An antibody at this site has to cover a patch of exposed strands, bordered by loops and short stretches of helix, where greasy side chains lie among polar and charged ones. The chemical problem is to bury the first kind without leaving the others stripped of water and short of partners.

The target was N(4)-acetylcytidine amidohydrolase from Gallibacterium: MKEITFYQCFRENILNGSKTITIRDDSEKDFKIGSIIDVFTFEQHQWFAKIKILAVTPIQFSQLTEMHAQQENMTLTELKQVIRQIYPNVEQLFVIHYQLVSTDGVNER

The starting binder was an antibody Fv: VH: QVQLVQSGAEVKKPGASVKVSCKAFGYTLTNYLIHWVRQAPGQGLEWVGWILFGPGFTNYAQKFQGRVTMTRDTSISTAYMELSRLRSDDTAVYYCARQGTRNLAFVIWGQGTMVTVSS VL: DIQMTQSPSSVSASVGDRVTIACRASESISNYLNWYQQRPGKAPQLLIYAASNLQSGVPSRFSGSGSGTDFTLTINSLQPEDFATYYCQQDYGEHYTFGGGTKLEIK

Structure prediction before any mutation:
Amino acid sequence: MKEITFYQCFRENILNGSKTITIRDDSEKDFKIGSIIDVFTFEQHQWFAKIKILAVTPIQFSQLTEMHAQQENMTLTELKQVIRQIYPNVEQLFVIHYQLVSTDGVNER
Amino acid sequence: QVQLVQSGAEVKKPGASVKVSCKAFGYTLTNYLIHWVRQAPGQGLEWVGWILFGPGFTNYAQKFQGRVTMTRDTSISTAYMELSRLRSDDTAVYYCARQGTRNLAFVIWGQGTMVTVSS
Amino acid sequence: DIQMTQSPSSVSASVGDRVTIACRASESISNYLNWYQQRPGKAPQLLIYAASNLQSGVPSRFSGSGSGTDFTLTINSLQPEDFATYYCQQDYGEHYTFGGGTKLEIK
């Protein structure tokens, strides 16, 4: 896979480093470790970043932890609710760990 | 601000192991890569590997596969690098470094730890 | 792994000179190239990330350029404190690699 999308509402947390994982179902598990991929908004397909894939690990929905919630920049309750809205009946999930490596040219420090 | 403070110099015999620590002050390491880089006397920089501090995933340079182990203790904001089956050409200064927030570059460096391997 | 070749291995220059240091990757690394300065007895310090971005606190006389396989670090108006060894480093690949270094001596 060579691109990934996020809802617009996650863009700022990705860019500021407070969201460093994404949790996906089986259809989006096949990212090559170490690859650098393009990041787009889901709603507009607007490019906003490149990320490097650091790890892809399987997890059951029932095994989600406070650490995953922190890395998603939400509470564990919120994380479980968001996942169930997107994947209502999926137990087998995949945690994709990534690092921001470039942006659309805004907010460098 | 953020500082990385490494453990003190070590003298080891061939065949032994060494474990170097790297403690963060003034900031959490969660969600950061911690890199280890070594430099033999009079020589250039050599990347050893990284650890993703929170979950503990590691990635090692091919040369060190099977001899290096990187770990961390999240409760004390400390990363570790252990190198086993030491030989004289492992004599080097070992640095830890933290990646940037918005880039992969090595932004914050520890002071270095001299490891000397001699008979 | 991606090999990084620096040239020259050493250079002598005078205060006020313009110095360029080259770095070549064995395959395209886009702009995923960093430059570090190391003064004698000190840890390295980041100068440039992503080929051309100046790290905060680094003097504006330093600049970087290039993409793909060929990269350049330029120091305009060399100062006495610029005596150091300079390293390029790629973070494109799965494993990271440094160039061999360029020692800058100021006459």

All structures and binding outcomes described here were predicted by a model, and none was measured. H: and L: mark the binder's heavy and light chains, numbered sequentially rather than by an antibody scheme, and target residues have no prefix. Each round edited the best design so far, called the template, and was compared with it.

Round 1 tried H:L33I in CDR-H1, where the leucine rested against Leu54 on a target strand. The prediction put the variant about on par with the template, which stayed as it was. Isoleucine still met Leu54. Elsewhere, the H:Gly100 backbone gained a hydrogen bond to Gln99 and L:Glu94 reached Ile33, while L:Tyr92 left Ile36. An aliphatic side chain of equal size apparently did the same job.

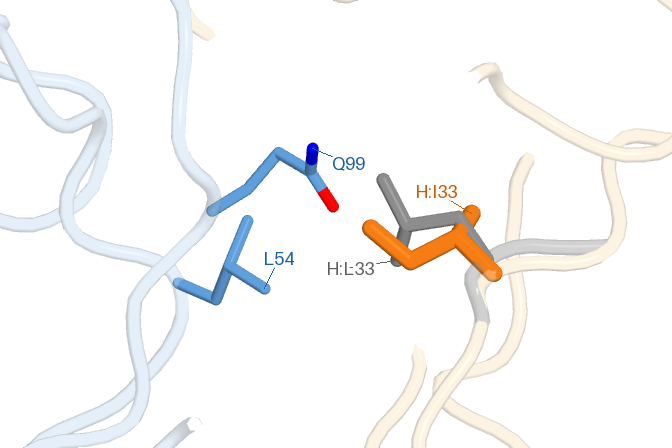
H:L33I beside Leu54 and Gln99, with the old side chain gray, the new one orange and target residues blue. The close-ups each come from a single predicted structure, whose polar contacts are dashed; a bond that most other predictions lack is treated as absent in the text.

Round 2 made H:T30I, replacing a CDR-H1 threonine that only grazed Gln70. From what the model said, the edit likely enhanced binding greatly, and it entered the template. Isoleucine packed against the helical residues Met67 and Gln70, probably offering them more nonpolar surface than threonine could. H:Asn31 also gained a hydrogen bond to the Gly17 backbone, while H:Thr101 met Asn16 and H:Arg102 met Thr103.

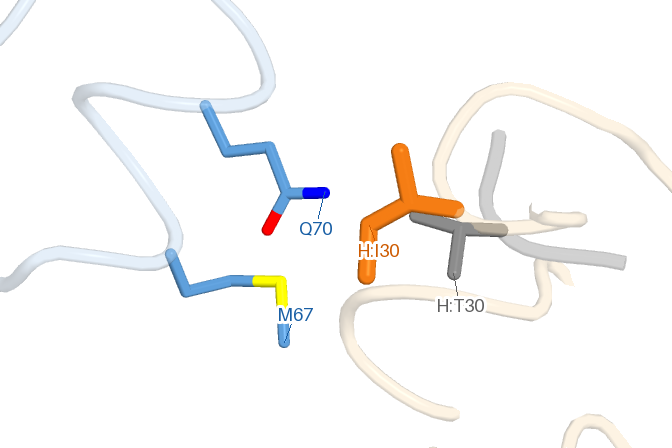
H:T30I with target residues Met67 and Gln70.

Round 3 moved next door with H:N31I. The asparagine lay against Thr20 and hydrogen-bonded to it and to the Gly17 backbone, while its own backbone bonded to Gln99. Carrying this edit, the binder was predicted to be far weaker than the template. The model could not place it reliably, so there were no new contacts to read. Isoleucine's side chain cannot form hydrogen bonds, which plausibly left this polar loop unsatisfied.

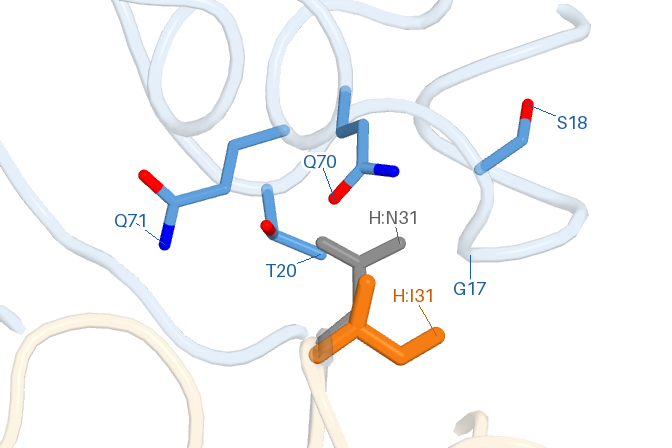
H:N31I near Gly17, Ser18 and Thr20.

Round 4 tested H:L33Y, at the leucine that sat against Leu54. For this edit, the model expected binding to fall sharply. No dependable bound arrangement emerged. Since isoleucine had been tolerated, the likeliest reading was that a large ring with a hydroxyl did not fit a space suited to a compact aliphatic group.

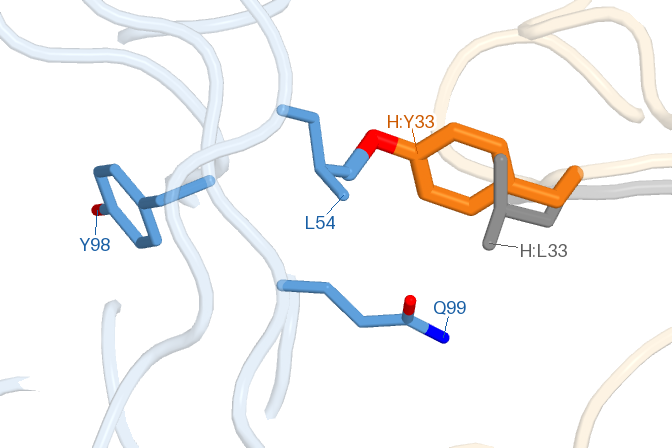
H:L33Y with Leu54, Tyr98 and Gln99 of the target.

Round 5 introduced H:N31S, shortening the residue that bonded to Gly17, Thr20 and Gln99. With serine installed, the design was predicted to prove an inferior binder and was set aside. Serine kept the packing and hydrogen bond with Thr20 but lost the other bonds. In CDR-H3, packing against Leu15, Asn16 and Thr103 disappeared, although the H:Thr101 backbone picked up Gln99. A short hydroxyl seemed to do only part of the amide's work.

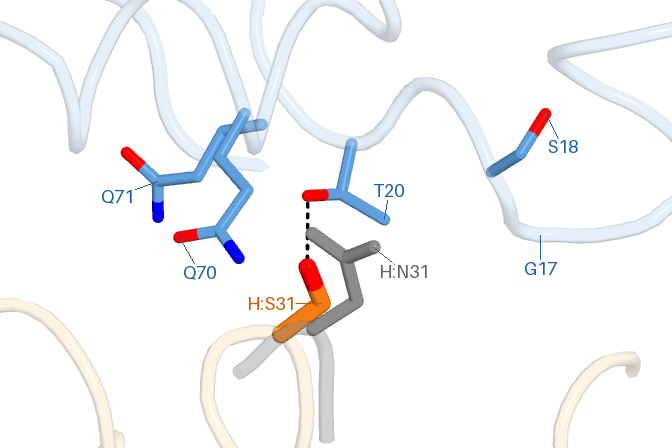
H:N31S near Gly17, Ser18 and Thr20.

Round 6 tried L:S56E in CDR-L2, where the serine had no lasting contact with the target. Modelled binding came out about level, and the template was kept. Glutamate found no partner either, and the only contact lost was between L:Tyr92 and Ile36. The added charge presumably remained in solvent.

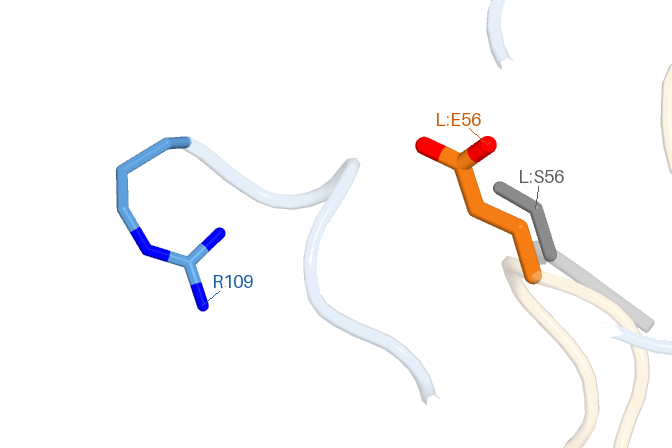
L:S56E shown with target Arg109.

Round 7 made H:F57I in CDR-H2, whose phenylalanine lay across Ala55, Thr57 and His97. According to the model, the edit likely enhanced binding, and it joined H:T30I in the template. Isoleucine kept Ala55 and His97 but not Thr57, and the contacts with Gly17, Asn16 and Thr103 gained in round 2 vanished. These losses did not explain the improvement, though the smaller side chain may have sat more comfortably on the strands.

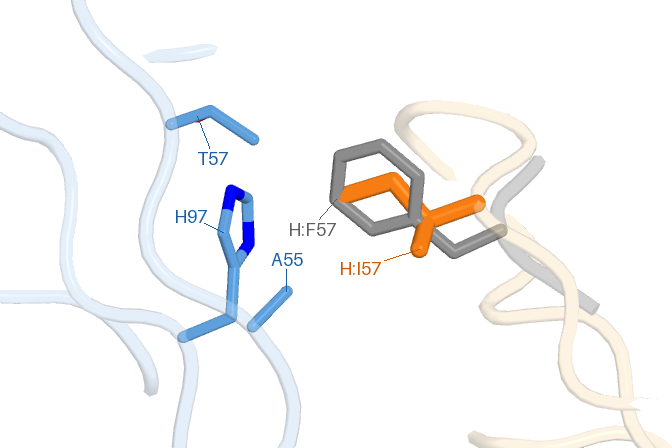
H:F57I with Ala55, Thr57 and His97.

Round 8 combined H:L33R + L:Y92R. The leucine touched Leu54, while the CDR-L3 tyrosine leaned on Ile36 and bonded to Lys52 through its backbone. Carrying both arginines, the binder was expected to be much weaker than the template, and its position on the target was uncertain. Positive charge beside hydrophobic residues and a lysine could have been costly, but neither edit could be blamed alone.

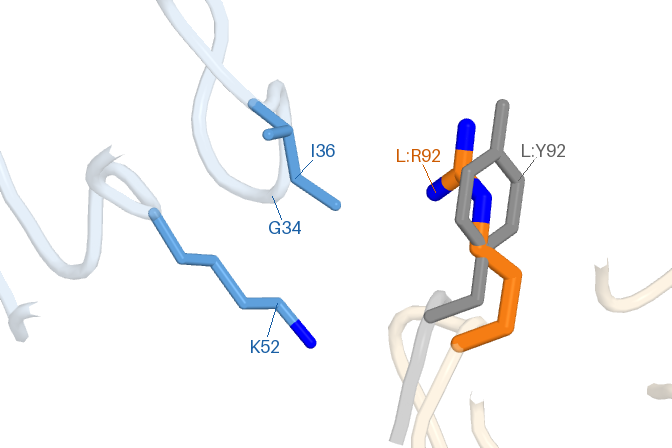
L:Y92R near Gly34, Ile36 and Lys52.

Round 9 replaced glycines in H:G54P + L:G93N. The first, in CDR-H2, brushed Met67, and the second, in CDR-L3, made a backbone hydrogen bond to Lys52. For this pair, the model expected binding to fall steeply. Proline packed against Met67 and asparagine kept the Lys52 bond, but H:Ile30 traded Met67 for Gln71, H:Asn31 exchanged its Gln99 bond for bonds to Gln71 and the Thr20 backbone, and L:Tyr92 lost Ile36. Restricting the backbone at either glycine may have shifted the loops.

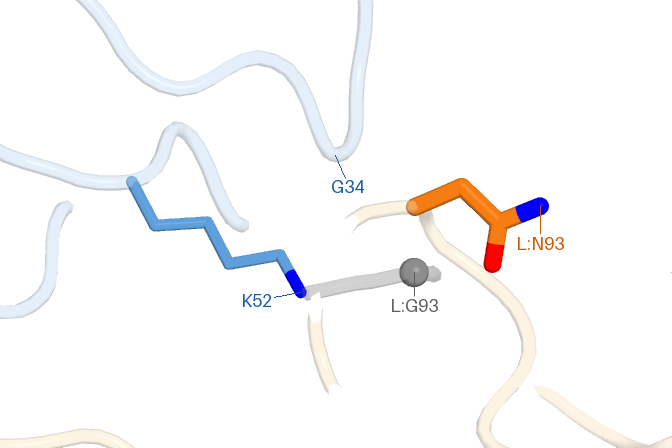
L:G93N beside Gly34 and Lys52.

Round 10 tested H:I30S + L:Y32D. The isoleucine covered Met67 and Gln70, and the CDR-L1 tyrosine covered Ile36 and Val101. With both edits installed, the design was predicted to prove a far inferior binder. Serine made no steady contact, aspartate formed a salt bridge with Lys50, and H:Asn31 lost its hydrogen bond to Thr20. The ion pair apparently could not repay the lost packing, though each edit's share was unknown.

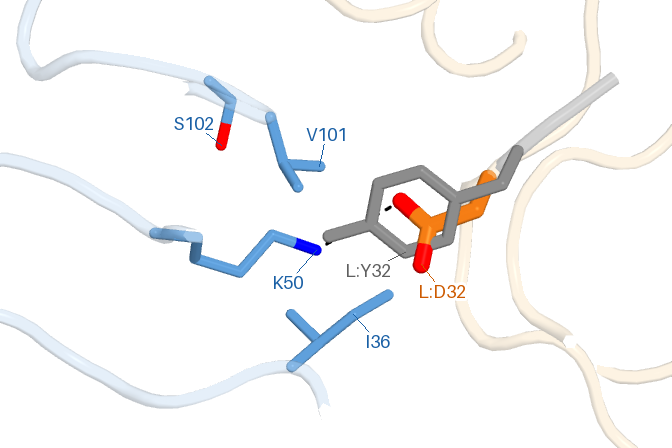
L:Y32D with Ile36, Lys50 and Val101.

Round 11 made H:L104Y in CDR-H3, where leucine nestled among Lys52, Gln99 and Val101. The computed verdict was a binder likely far looser than the template. Tyrosine kept Gln99 but left Lys52 and Val101 for Leu100 and Arg109. H:Arg102 also lost its hold on Leu15, and H:Asn31 its backbone bond to Gln99. The ring was probably too bulky for leucine's niche and disturbed its neighbors.

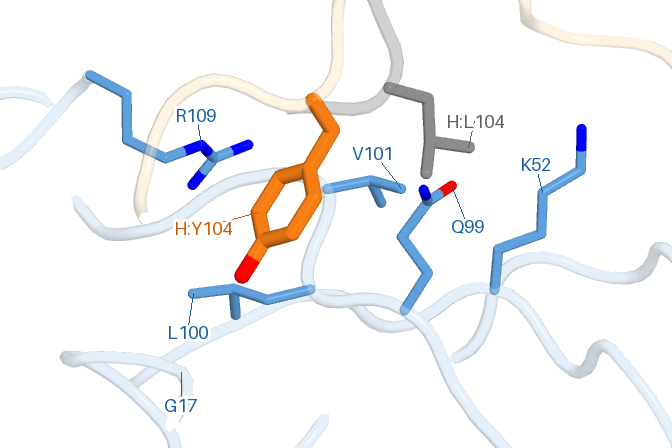
H:L104Y among Lys52, Gln99, Leu100, Val101 and Arg109.

Round 12 tried H:Q99N + H:G100A, also in CDR-H3. H:Gln99 packed against and hydrogen-bonded to the target's own Gln99, while the glycine had no stable contact. By the model's account, the pair likely enhanced binding, and both edits were carried forward. Asparagine kept the hydrogen bond without the packing, and alanine just grazed Gln99. H:Leu33 now reached Gln99 and H:Arg102 regained Thr103, while H:Ile30 lost Gln70. A shorter amide or a less flexible backbone might have helped, but the effects were not separated.

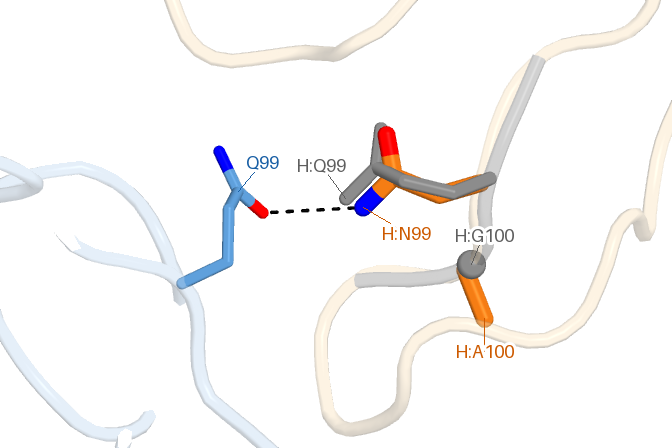
H:Q99N + H:G100A beside the target's Gln99.

Round 13 paired H:L104F + L:Y32N, changing the leucine against Lys52, Gln99 and Val101 and the tyrosine against Ile36 and Val101. Carrying these, the binder was modelled as far weaker than the template. Phenylalanine exchanged Val101 for Leu54, and asparagine scarcely reached the tyrosine's partners. Gln99 lost contacts with H:Asn31 and H:Leu33 but gained bonds to the CDR-H3 backbone. Uncovering Val101 and Ile36 was a plausible cost, to which either edit could have contributed.

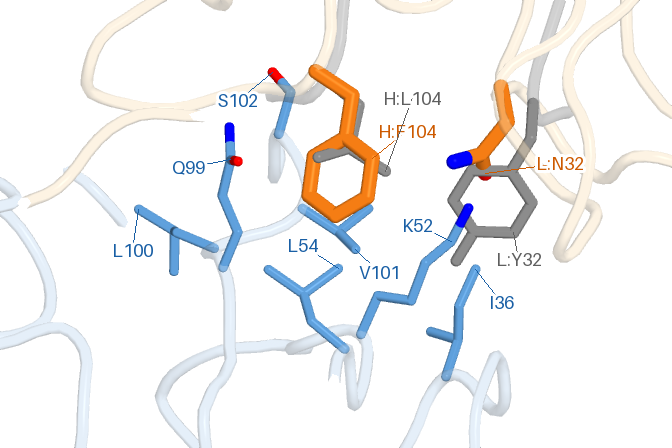
H:L104F + L:Y32N with Ile36, Lys52, Leu54, Gln99 and Val101.

Round 14 introduced L:Y96E in CDR-L3, where the tyrosine only skimmed Lys52. For this edit, the model expected binding to hold, and the template did not change. Glutamate touched the lysine just as lightly and formed no salt bridge, suggesting that the opposite charges were poorly placed to pair.

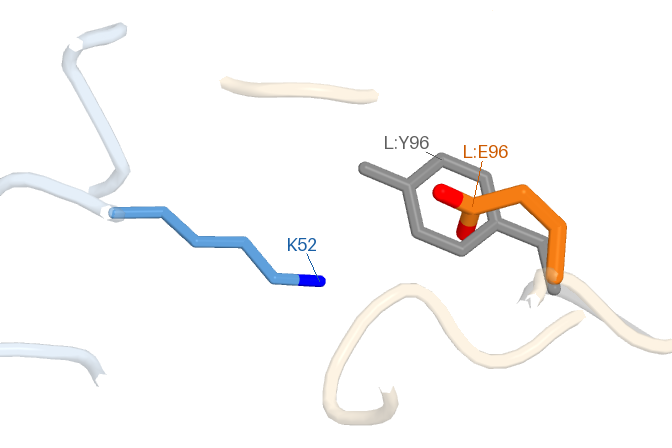
L:Y96E shown with Lys52.

Round 15 removed that same side chain at the edge of Lys52 with L:Y96G. With glycine installed, the design was predicted to prove a roughly equivalent binder, so the tyrosine stayed. Glycine made no lasting contact and the other contacts were unchanged, implying that the ring contributed little.

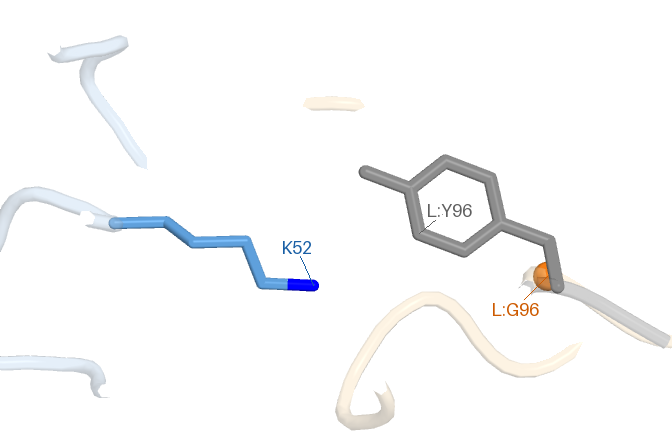
L:Y96G shown with Lys52.

The best design was the template from round 12, carrying H:T30I + H:F57I + H:Q99N + H:G100A. It was predicted to bind far better than the start, with a confidently modelled interface.

Its sequence was: VH: QVQLVQSGAEVKKPGASVKVSCKAFGYTLINYLIHWVRQAPGQGLEWVGWILFGPGITNYAQKFQGRVTMTRDTSISTAYMELSRLRSDDTAVYYCARNATRNLAFVIWGQGTMVTVSS VL: DIQMTQSPSSVSASVGDRVTIACRASESISNYLNWYQQRPGKAPQLLIYAASNLQSGVPSRFSGSGSGTDFTLTINSLQPEDFATYYCQQDYGEHYTFGGGTKLEIK

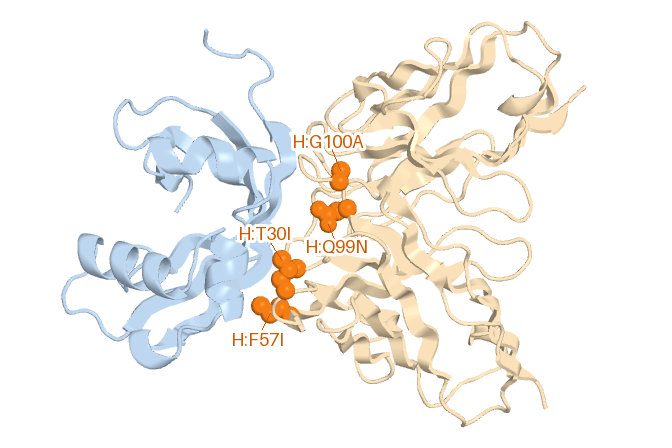
The final complex, with the target pale blue, the binder pale orange and side chains that differ from the start as orange spheres.

Against this target, the predictions favored compact aliphatic side chains: H:Ile30 on Met67, leucine or isoleucine at H:33 on Leu54, H:Ile57 on Ala55 and His97, and H:Leu104 among Lys52, Gln99 and Val101. They favored short amides at the polar spots, with H:Asn31 bonding to Thr20 and H:Asn99, tested only alongside H:Ala100, bonding to Gln99. H:Trp50, H:Leu52, H:Pro55 and H:Arg102 also carried the interface but were never varied. In the light chain, L:Tyr32 covered Ile36 and Val101 and the backbone from L:Asp91 to L:Gly93 held Lys52, whereas L:56 and L:96 tolerated the edits tried.

The predictions disfavored tyrosine at H:33 or H:104 and loss of the amide at H:31. On the weaker evidence of paired edits, they also argued against arginine at H:33 and L:92, phenylalanine at H:104, small polar residues at H:30 and L:32, and replacing the glycines at H:54 and L:93.